# Shaping a nanobody against an archaeal KH domain

A tyrosine sits beside a proline in a loop of our target, an archaeal KH domain-containing protein, at a site that also includes helices and a strand. All structures and outcomes here are model predictions, and experiments might show otherwise.

Target sequence: MAFFKDKTGVSPINCIGVNGSIIFVVESGSAKKAVGQNGEKVKAISSALKKDIKIVERGKTMEDTIEKFIYPIPFNSSKVVKGTLAILLKNPEDRKKLNGNGRKTLRQLRELVKMYHQNVRSVQLL

Starting nanobody: QVQLQESGGGLVQAGGSLRLSCAKSGRYLSLKAMGWFRQAPGKEREFVAAIAGLSDKTNYADSVKGRFTILRDKGMNTAYLQMNSLEPEDTAVYYCAAALTVVGGGLEYAFWGQGTQVTVSS

Structure prediction before any mutation:
């Protein structure tokens, strides 16, 4: 948290570590400042931490955040039921894109959406 | 230290083909997209093509559809622009660009290469 602000001048809302990646969640409008001119700020963080760095702007709703995070994969709807985030994909063939790399993207999304629904424990693609 | 480096530009006769490459140096950055822009003398920089990191979804400017193809490797460390049926109007400096984040208005292209000249003679 403090390291990110020191390097970027942006206070992250959240810092999420998943499988060798770190997701920094910032307020809407702050991503450009955090990335820096020609990416110099995020490059410094990536080199220092030696981890895959993602910067995500917080959406007004959970669906706004999902849309940005899984860009450009479209989905029709989402909801949380009994701790499971269910996402109805527009194109079923996109399941393999999201399930790839040991479901890394979906594990990251699970942790990311906890800022809207703390009880989310799994993600299901419909 | 992380930079985009273009290669493959040059002089070609009208109707010919060129393949541009863009290499991302540096590790630990997951890109949302890589793309190509171009700028002809006296004109504004314009979008040419882009390819997404999470999928192979591509976008093209209308002026290049059917003639140009954008490709990438699995890791999004290299993007390619195959340019076929080149016309003198394609003469420009071609810039590689990359987006790390999606913001309210779409992709934010924060990384830019130095450019490579493509010249198409009649």
């Amino acid at each position: 948290m403090a390291f990110f602000k020191d390097k970027t001048g942006v206070s992250p809302i959240n810092c999420i570590g998943v499988n060798g990646s770190i997701i920094f969640v910032v307020e809407s409008g702050s991503a450009k400042k955090a990335v820096g001119q020609n990416g110099e700020k995020v490059k410094a963080i990536s080199s220092a931490l030696k981890k895959d760095i993602k910067i995500v702007e917080r959406g007004k709703t959970m669906e706004d955040t999902i849309e940005k995070f899984i860009y450009p994969i479209p989905f029709n709807s989402s909801k949380v039921v009994k701790g499971t985030l269910a996402i109805l994909l527009k194109n079923p063939e996109d399941r393999k894109k999201l399930n790839g790399n040991g479901r890394k993207t979906l594990r990251q999304l699970r942790e990311l959406v906890k800022m809207y629904h703390q009880n989310v424990r799994s993600v299901q693609l419909l | 230290q992380v930079q985009l480096q273009e290669s493959g530009g040059g002089l070609v006769q009208a109707g010919g083909s060129l393949r541009l490459s863009c290499a991302k140096s540096g590790r630990y950055l997951s890109l949302k997209a890589m793309g190509w822009f171009r700028q002809a003398p006296g004109k504004e920089r314009e979008f040419v093509a882009a390819i997404a990191g999470l999928s192979d979804k591509t976008n093209y400017a209308d002026s290049v559809k059917g003639r140009f193809t954008i490709l990438r490797d699995k890791g999004m460390n290299t993007a390619y622009l195959q340019m076929n049926s080149l016309e003198p109007e394609d003469t420009a400096v071609y810039y590689c660009a990359a987006a790390l984040t999606v913001v309210g208005g779409g992709l934010e292209y924060a990384f830019w290469g130095q450019g490579t000249q493509v010249t198409v003679s009649s």

Numbering runs sequentially along each chain, without an antibody scheme. Every substitution is in the binder, and each trial is built on and compared with the best design so far.

## Trial 1

Problem: What follows from Y to E at position 28, L to T at 100 and T to S at 101?

Solution: The set is predicted to be strongly deleterious, with no reliable binding pose. Originally, binder Y28 in CDR1 lies against target K50 and K51, while L100 and T101 in CDR3 meet target V42 and I55. All three lose nonpolar surface, so none can be singled out.

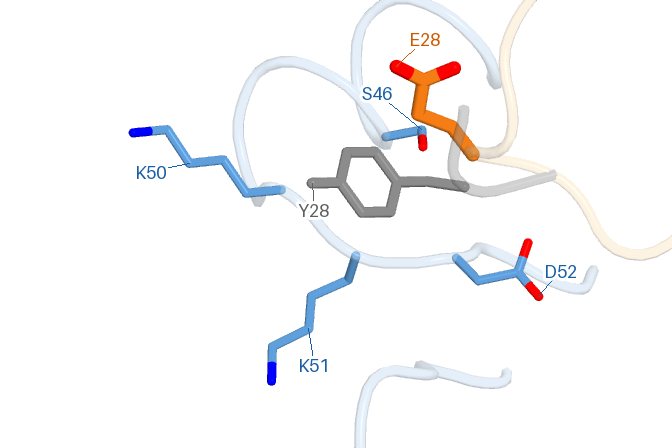
Y to E at position 28 near target S46, K50 and K51, with the old side chain gray, the new orange and target residues blue. These views use one predicted model apiece and draw its polar contacts as dashes; the text goes by what most predictions agree on, which may be fewer bonds.

## Trial 2

Problem: How does F to N at position 111, in CDR3, fare?

Solution: It is far inferior by the score, and the model cannot place the binder confidently. The phenylalanine covers target N38, G39 and K43, which a small polar amide probably cannot do.

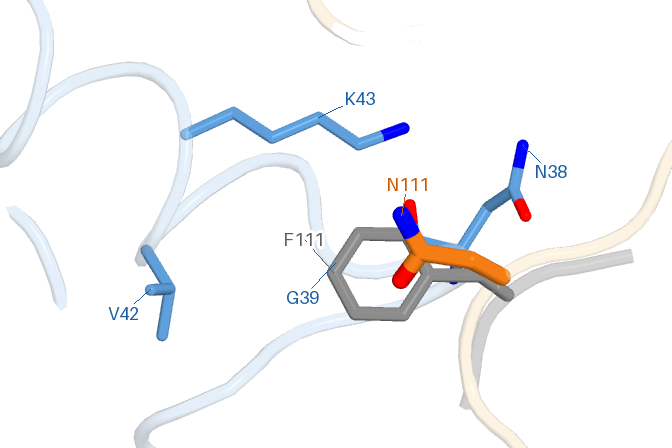
F to N at position 111, near target N38, G39 and K43.

## Trial 3

Problem: What about Y to D at position 28 with E to W at 108?

Solution: The pair is predicted to be neutral and is not kept. Binder D28 only grazes target S46 and D52. In CDR3, W108 gives up a salt bridge to target K32 but rests against K32 and V35. Losses and gains may cancel.

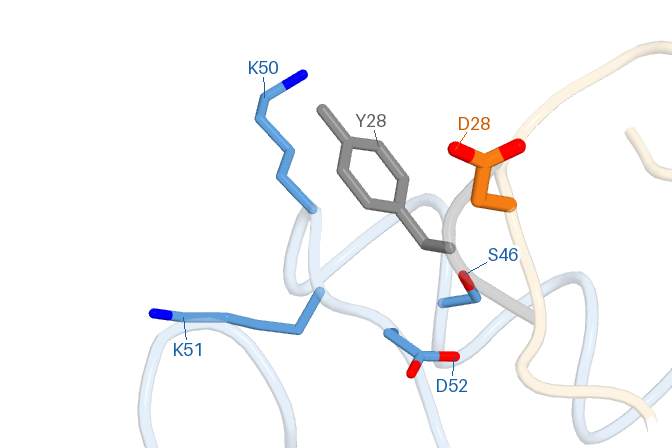
Y to D at position 28, near target S46 and D52.

## Trial 4

Problem: What happens with S to A at position 30, D to L at 56 and L to K at 100?

Solution: The prediction is strongly deleterious, and the pose becomes uncertain. Alanine removes a hydroxyl that hydrogen-bonds to target D52, and lysine brings charge where leucine met target V42. Either could matter, as could position 56, although it had no steady contact.

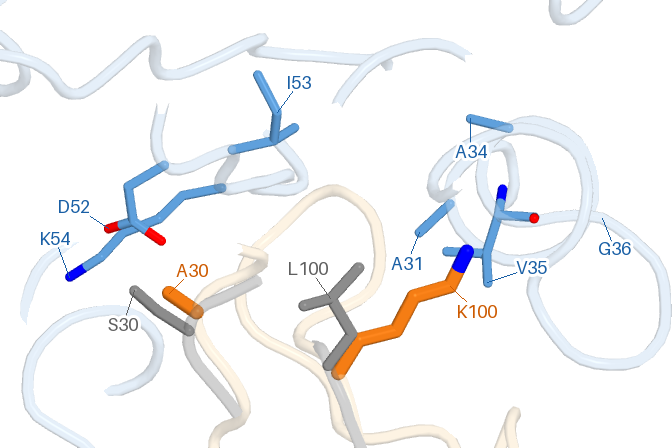
L to K at position 100 and S to A at 30, laid onto the earlier pose near target V35 and D52.

## Trial 5

Problem: What does A to K at position 110, in CDR3, do?

Solution: By the score it is far inferior, leaving no dependable pose. The alanine just brushes target V35, N38 and G39, so a long, charged side chain may lack room.

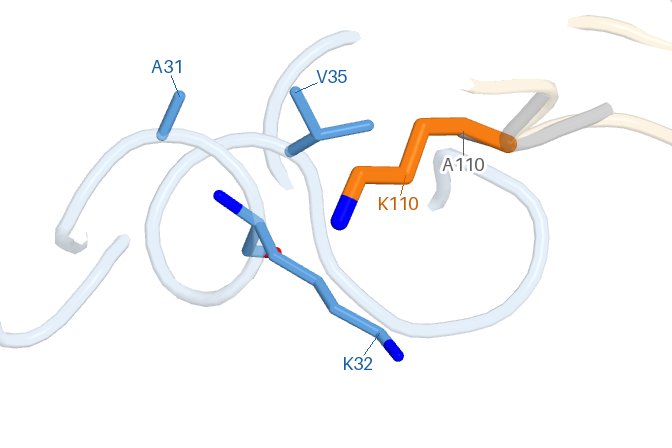
A to K at position 110, laid onto the earlier pose near target A31, K32 and V35.

## Trial 6

Problem: How do R to T at position 27, Y to K at 28 and F to I at 111 combine?

Solution: They are predicted to be neutral and are set aside. Binder T27, like the arginine, only skims the target. K28 retains just a backbone hydrogen bond to target S46. I111 still meets target N38 and K43, suggesting that a nonpolar chain can replace the ring.

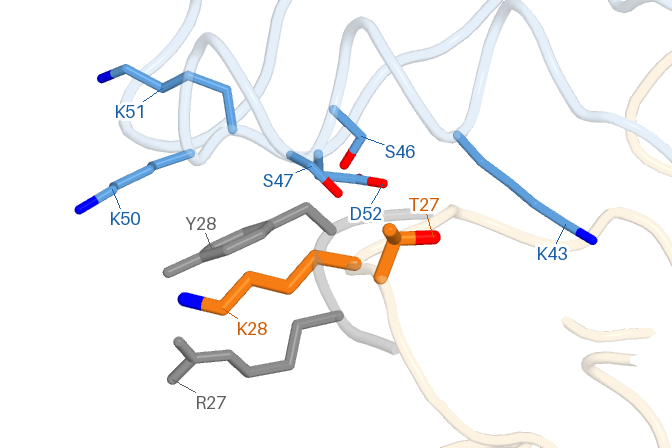
Y to K at position 28 and R to T at 27, near target S46, K50 and K51.

## Trial 7

Problem: What comes of Y to W at position 28 with L to V at 54?

Solution: The pair is predicted to be strongly deleterious, with no trustworthy pose. Valine may fall short of target I70 and I73, which L54 reaches from CDR2, or tryptophan may fit poorly beside target K50 and K51.

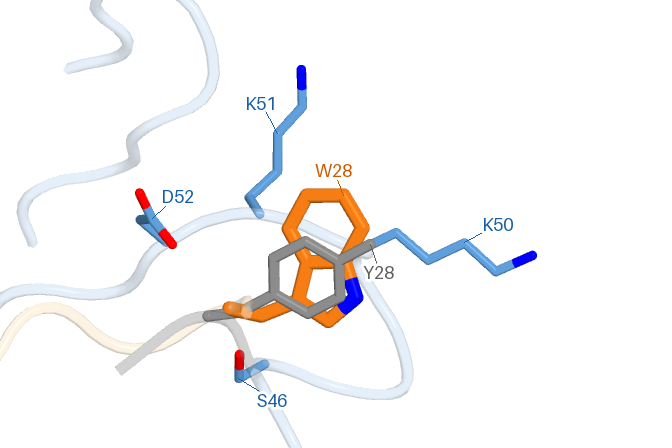
Y to W at position 28, near target S46, K50 and K51.

## Trial 8

Problem: How does L to A at position 100 compare?

Solution: It is inferior by the score. Alanine loses target V42 and hardly reaches I55, so this spot seems to need a larger hydrophobic group.

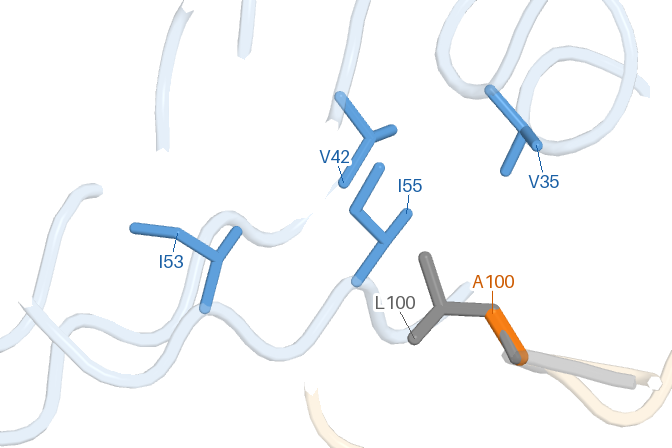
L to A at position 100, near target V42 and I55.

## Trial 9

Problem: What results from L to S at position 54 and K to L at 57, both in CDR2?

Solution: A strongly deleterious effect is predicted, and no clear pose emerges. Serine withdraws hydrophobic cover from target I70 and I73, while leucine replaces a lysine lying against target P72. Their effects cannot be separated.

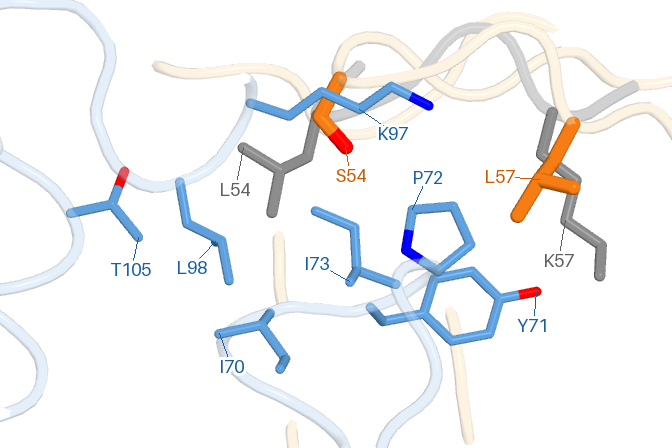
L to S at position 54 and K to L at 57, near target I70, P72 and I73.

## Trial 10

Problem: What about Y to Q at position 28, V to I at 102 and F to W at 111?

Solution: The score rates this design far inferior, and its placement is uncertain. Position 28 loses its ring, while larger side chains might crowd target K68 and Y71 at position 102, or target G39 at 111.

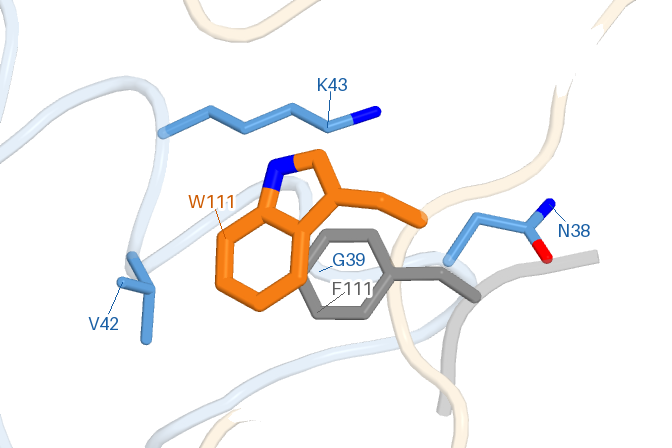
F to W at position 111, near target N38, G39 and K43.

## Trial 11

Problem: What does T to V at position 101 do?

Solution: It is predicted to be beneficial and is carried forward. Valine keeps the contact with target I55 and adds A31. Swapping a hydroxyl for a methyl preserves the shape and probably suits these nonpolar neighbors.

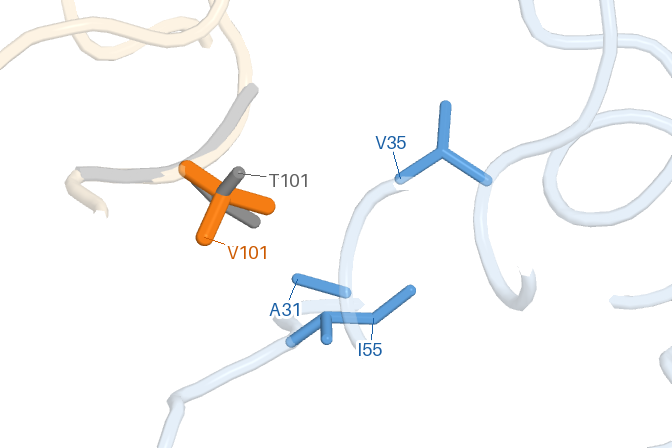
T to V at position 101, near target A31 and I55.

## Trial 12

Problem: How do S to D at position 55 and V to W at 101 fare?

Solution: Together they are inferior by the score. Binder D55 keeps serine's contacts with target P72 and K97. W101 spreads across target A31, K32, V35 and E57 but leaves I55, and binder V103 loses target E57. Excess bulk is a plausible cause, though aspartate may contribute.

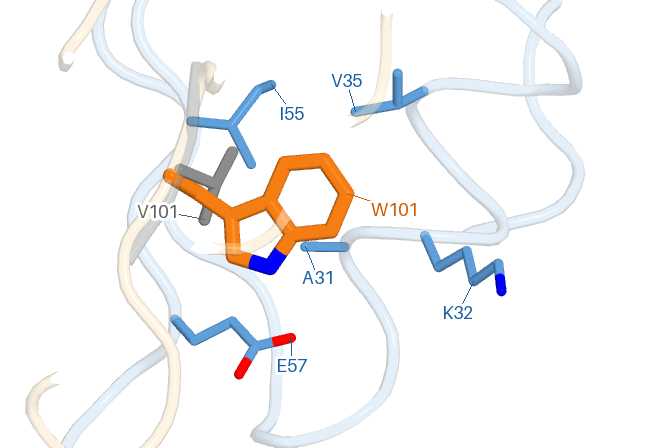
V to W at position 101, near target A31, V35 and I55.

## Trial 13

Problem: What follows from L to F at position 107 with E to Y at 108?

Solution: The pair is predicted to be beneficial and joins the best design so far. Binder F107 stays against target Y71, Y108 stays against target K32, and V101 gains target V35. Rings may suit both a tyrosine and a lysine's hydrocarbon stem, but the credit cannot be divided.

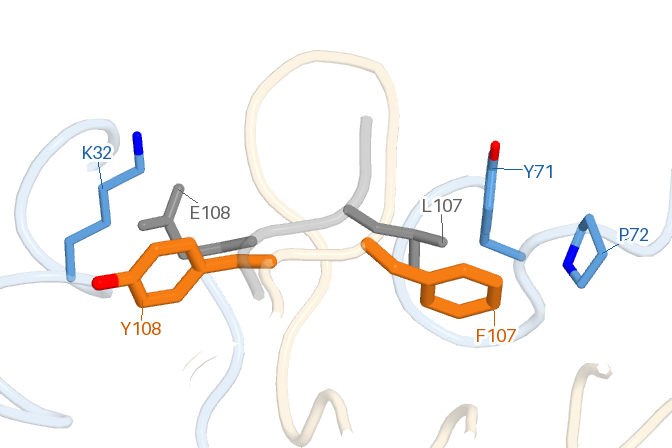
L to F at position 107 and E to Y at 108, near target Y71 and K32.

## Trial 14

Problem: What does L to I at position 29, in CDR1, change?

Solution: The predicted effect is neutral, so leucine stays. Both isomers touch target V42, K43 and S46, suggesting that branching matters little here.

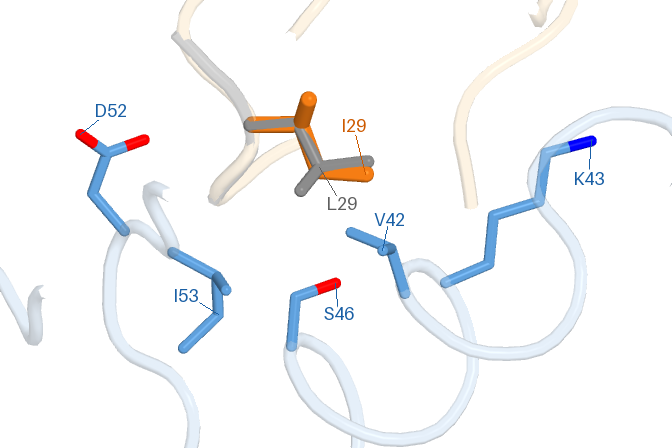
L to I at position 29, near target V42, K43 and S46.

## Trial 15

Problem: How does L to I at position 100 compare?

Solution: It is level by the score and is not adopted. Isoleucine keeps target V42 covered, while the contact with target V35 passes from binder V101 to Y108.

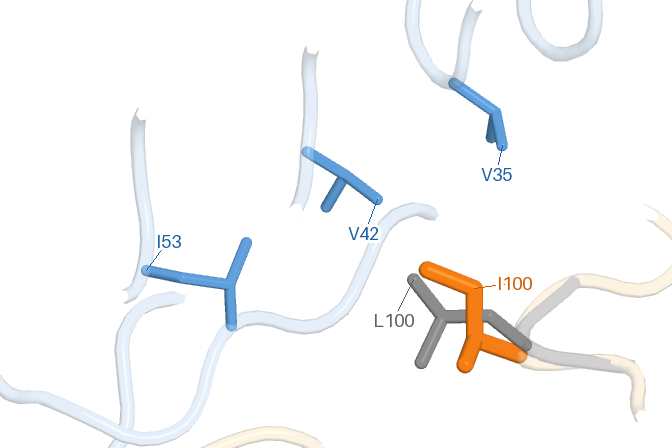
L to I at position 100, near target V35 and V42.

## Trial 16

Problem: What happens when L to I at position 100 accompanies G to R at 106 and Y to F at 109?

Solution: This design is superior by the score, and all three are kept. Binder I100 still meets target V42, R106 only grazes target Y71, as glycine did, and F109 has no steady contact. Isoleucine alone was neutral, which points to the other two or the combination. The contacts do not explain the gain.

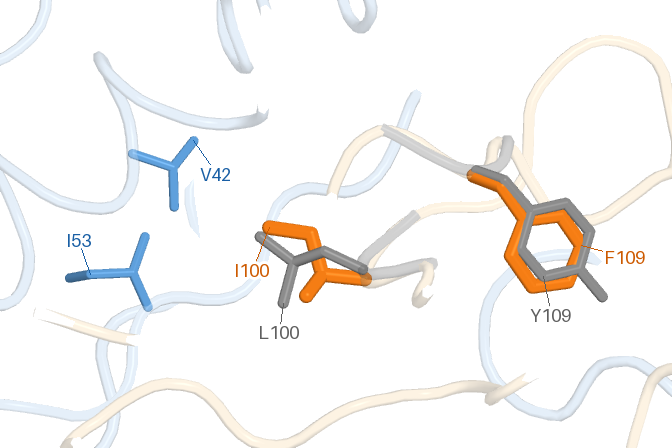
L to I at position 100 and Y to F at 109, with target V42 and I53.

## Trial 17

Problem: What does L to D at position 54 do?

Solution: It is predicted to be deleterious and is dropped. Leucine nestles among target I70, I73, L98 and T105, whereas aspartate merely skims K97 and T105. Binder K57 gains a salt bridge to target D94, apparently too little to offset the lost hydrophobic packing.

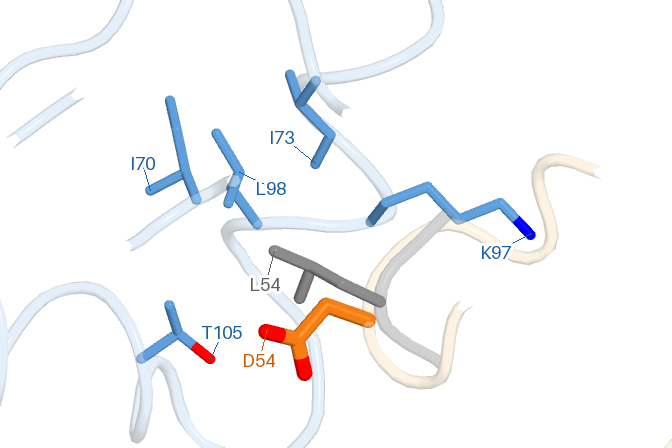
L to D at position 54, near target I70, I73, L98 and T105.

## What the predictions favor

The best design comes from trial 16. It is far superior to the start by the score and has a confidently predicted interface. All its substitutions lie in CDR3: I100, V101, R106, F107, Y108 and F109.

Final sequence: QVQLQESGGGLVQAGGSLRLSCAKSGRYLSLKAMGWFRQAPGKEREFVAAIAGLSDKTNYADSVKGRFTILRDKGMNTAYLQMNSLEPEDTAVYYCAAAIVVVGGRFYFAFWGQGTQVTVSS

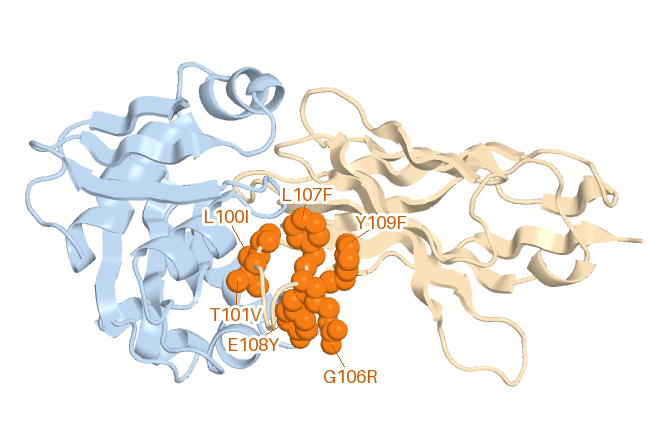
The final complex, with the target pale blue, the binder pale orange and side chains that differ from the start as orange spheres.

The predictions favor hydrophobic side chains of fitting size: leucine at binder position 54 by target I70 and I73, leucine or isoleucine at 29 and 100 by target V42, and valine at 101 by target A31 and I55. Position 111 suits a nonpolar group against target K43, and rings at 107 and 108 do well together against target Y71 and K32. Binder S30 retains its hydrogen bond to target D52, while position 28 tolerates aspartate or lysine in some combinations.

The clearest things to avoid are aspartate at 54, alanine at 100, lysine at 110 and asparagine at 111, each predicted to be deleterious on its own.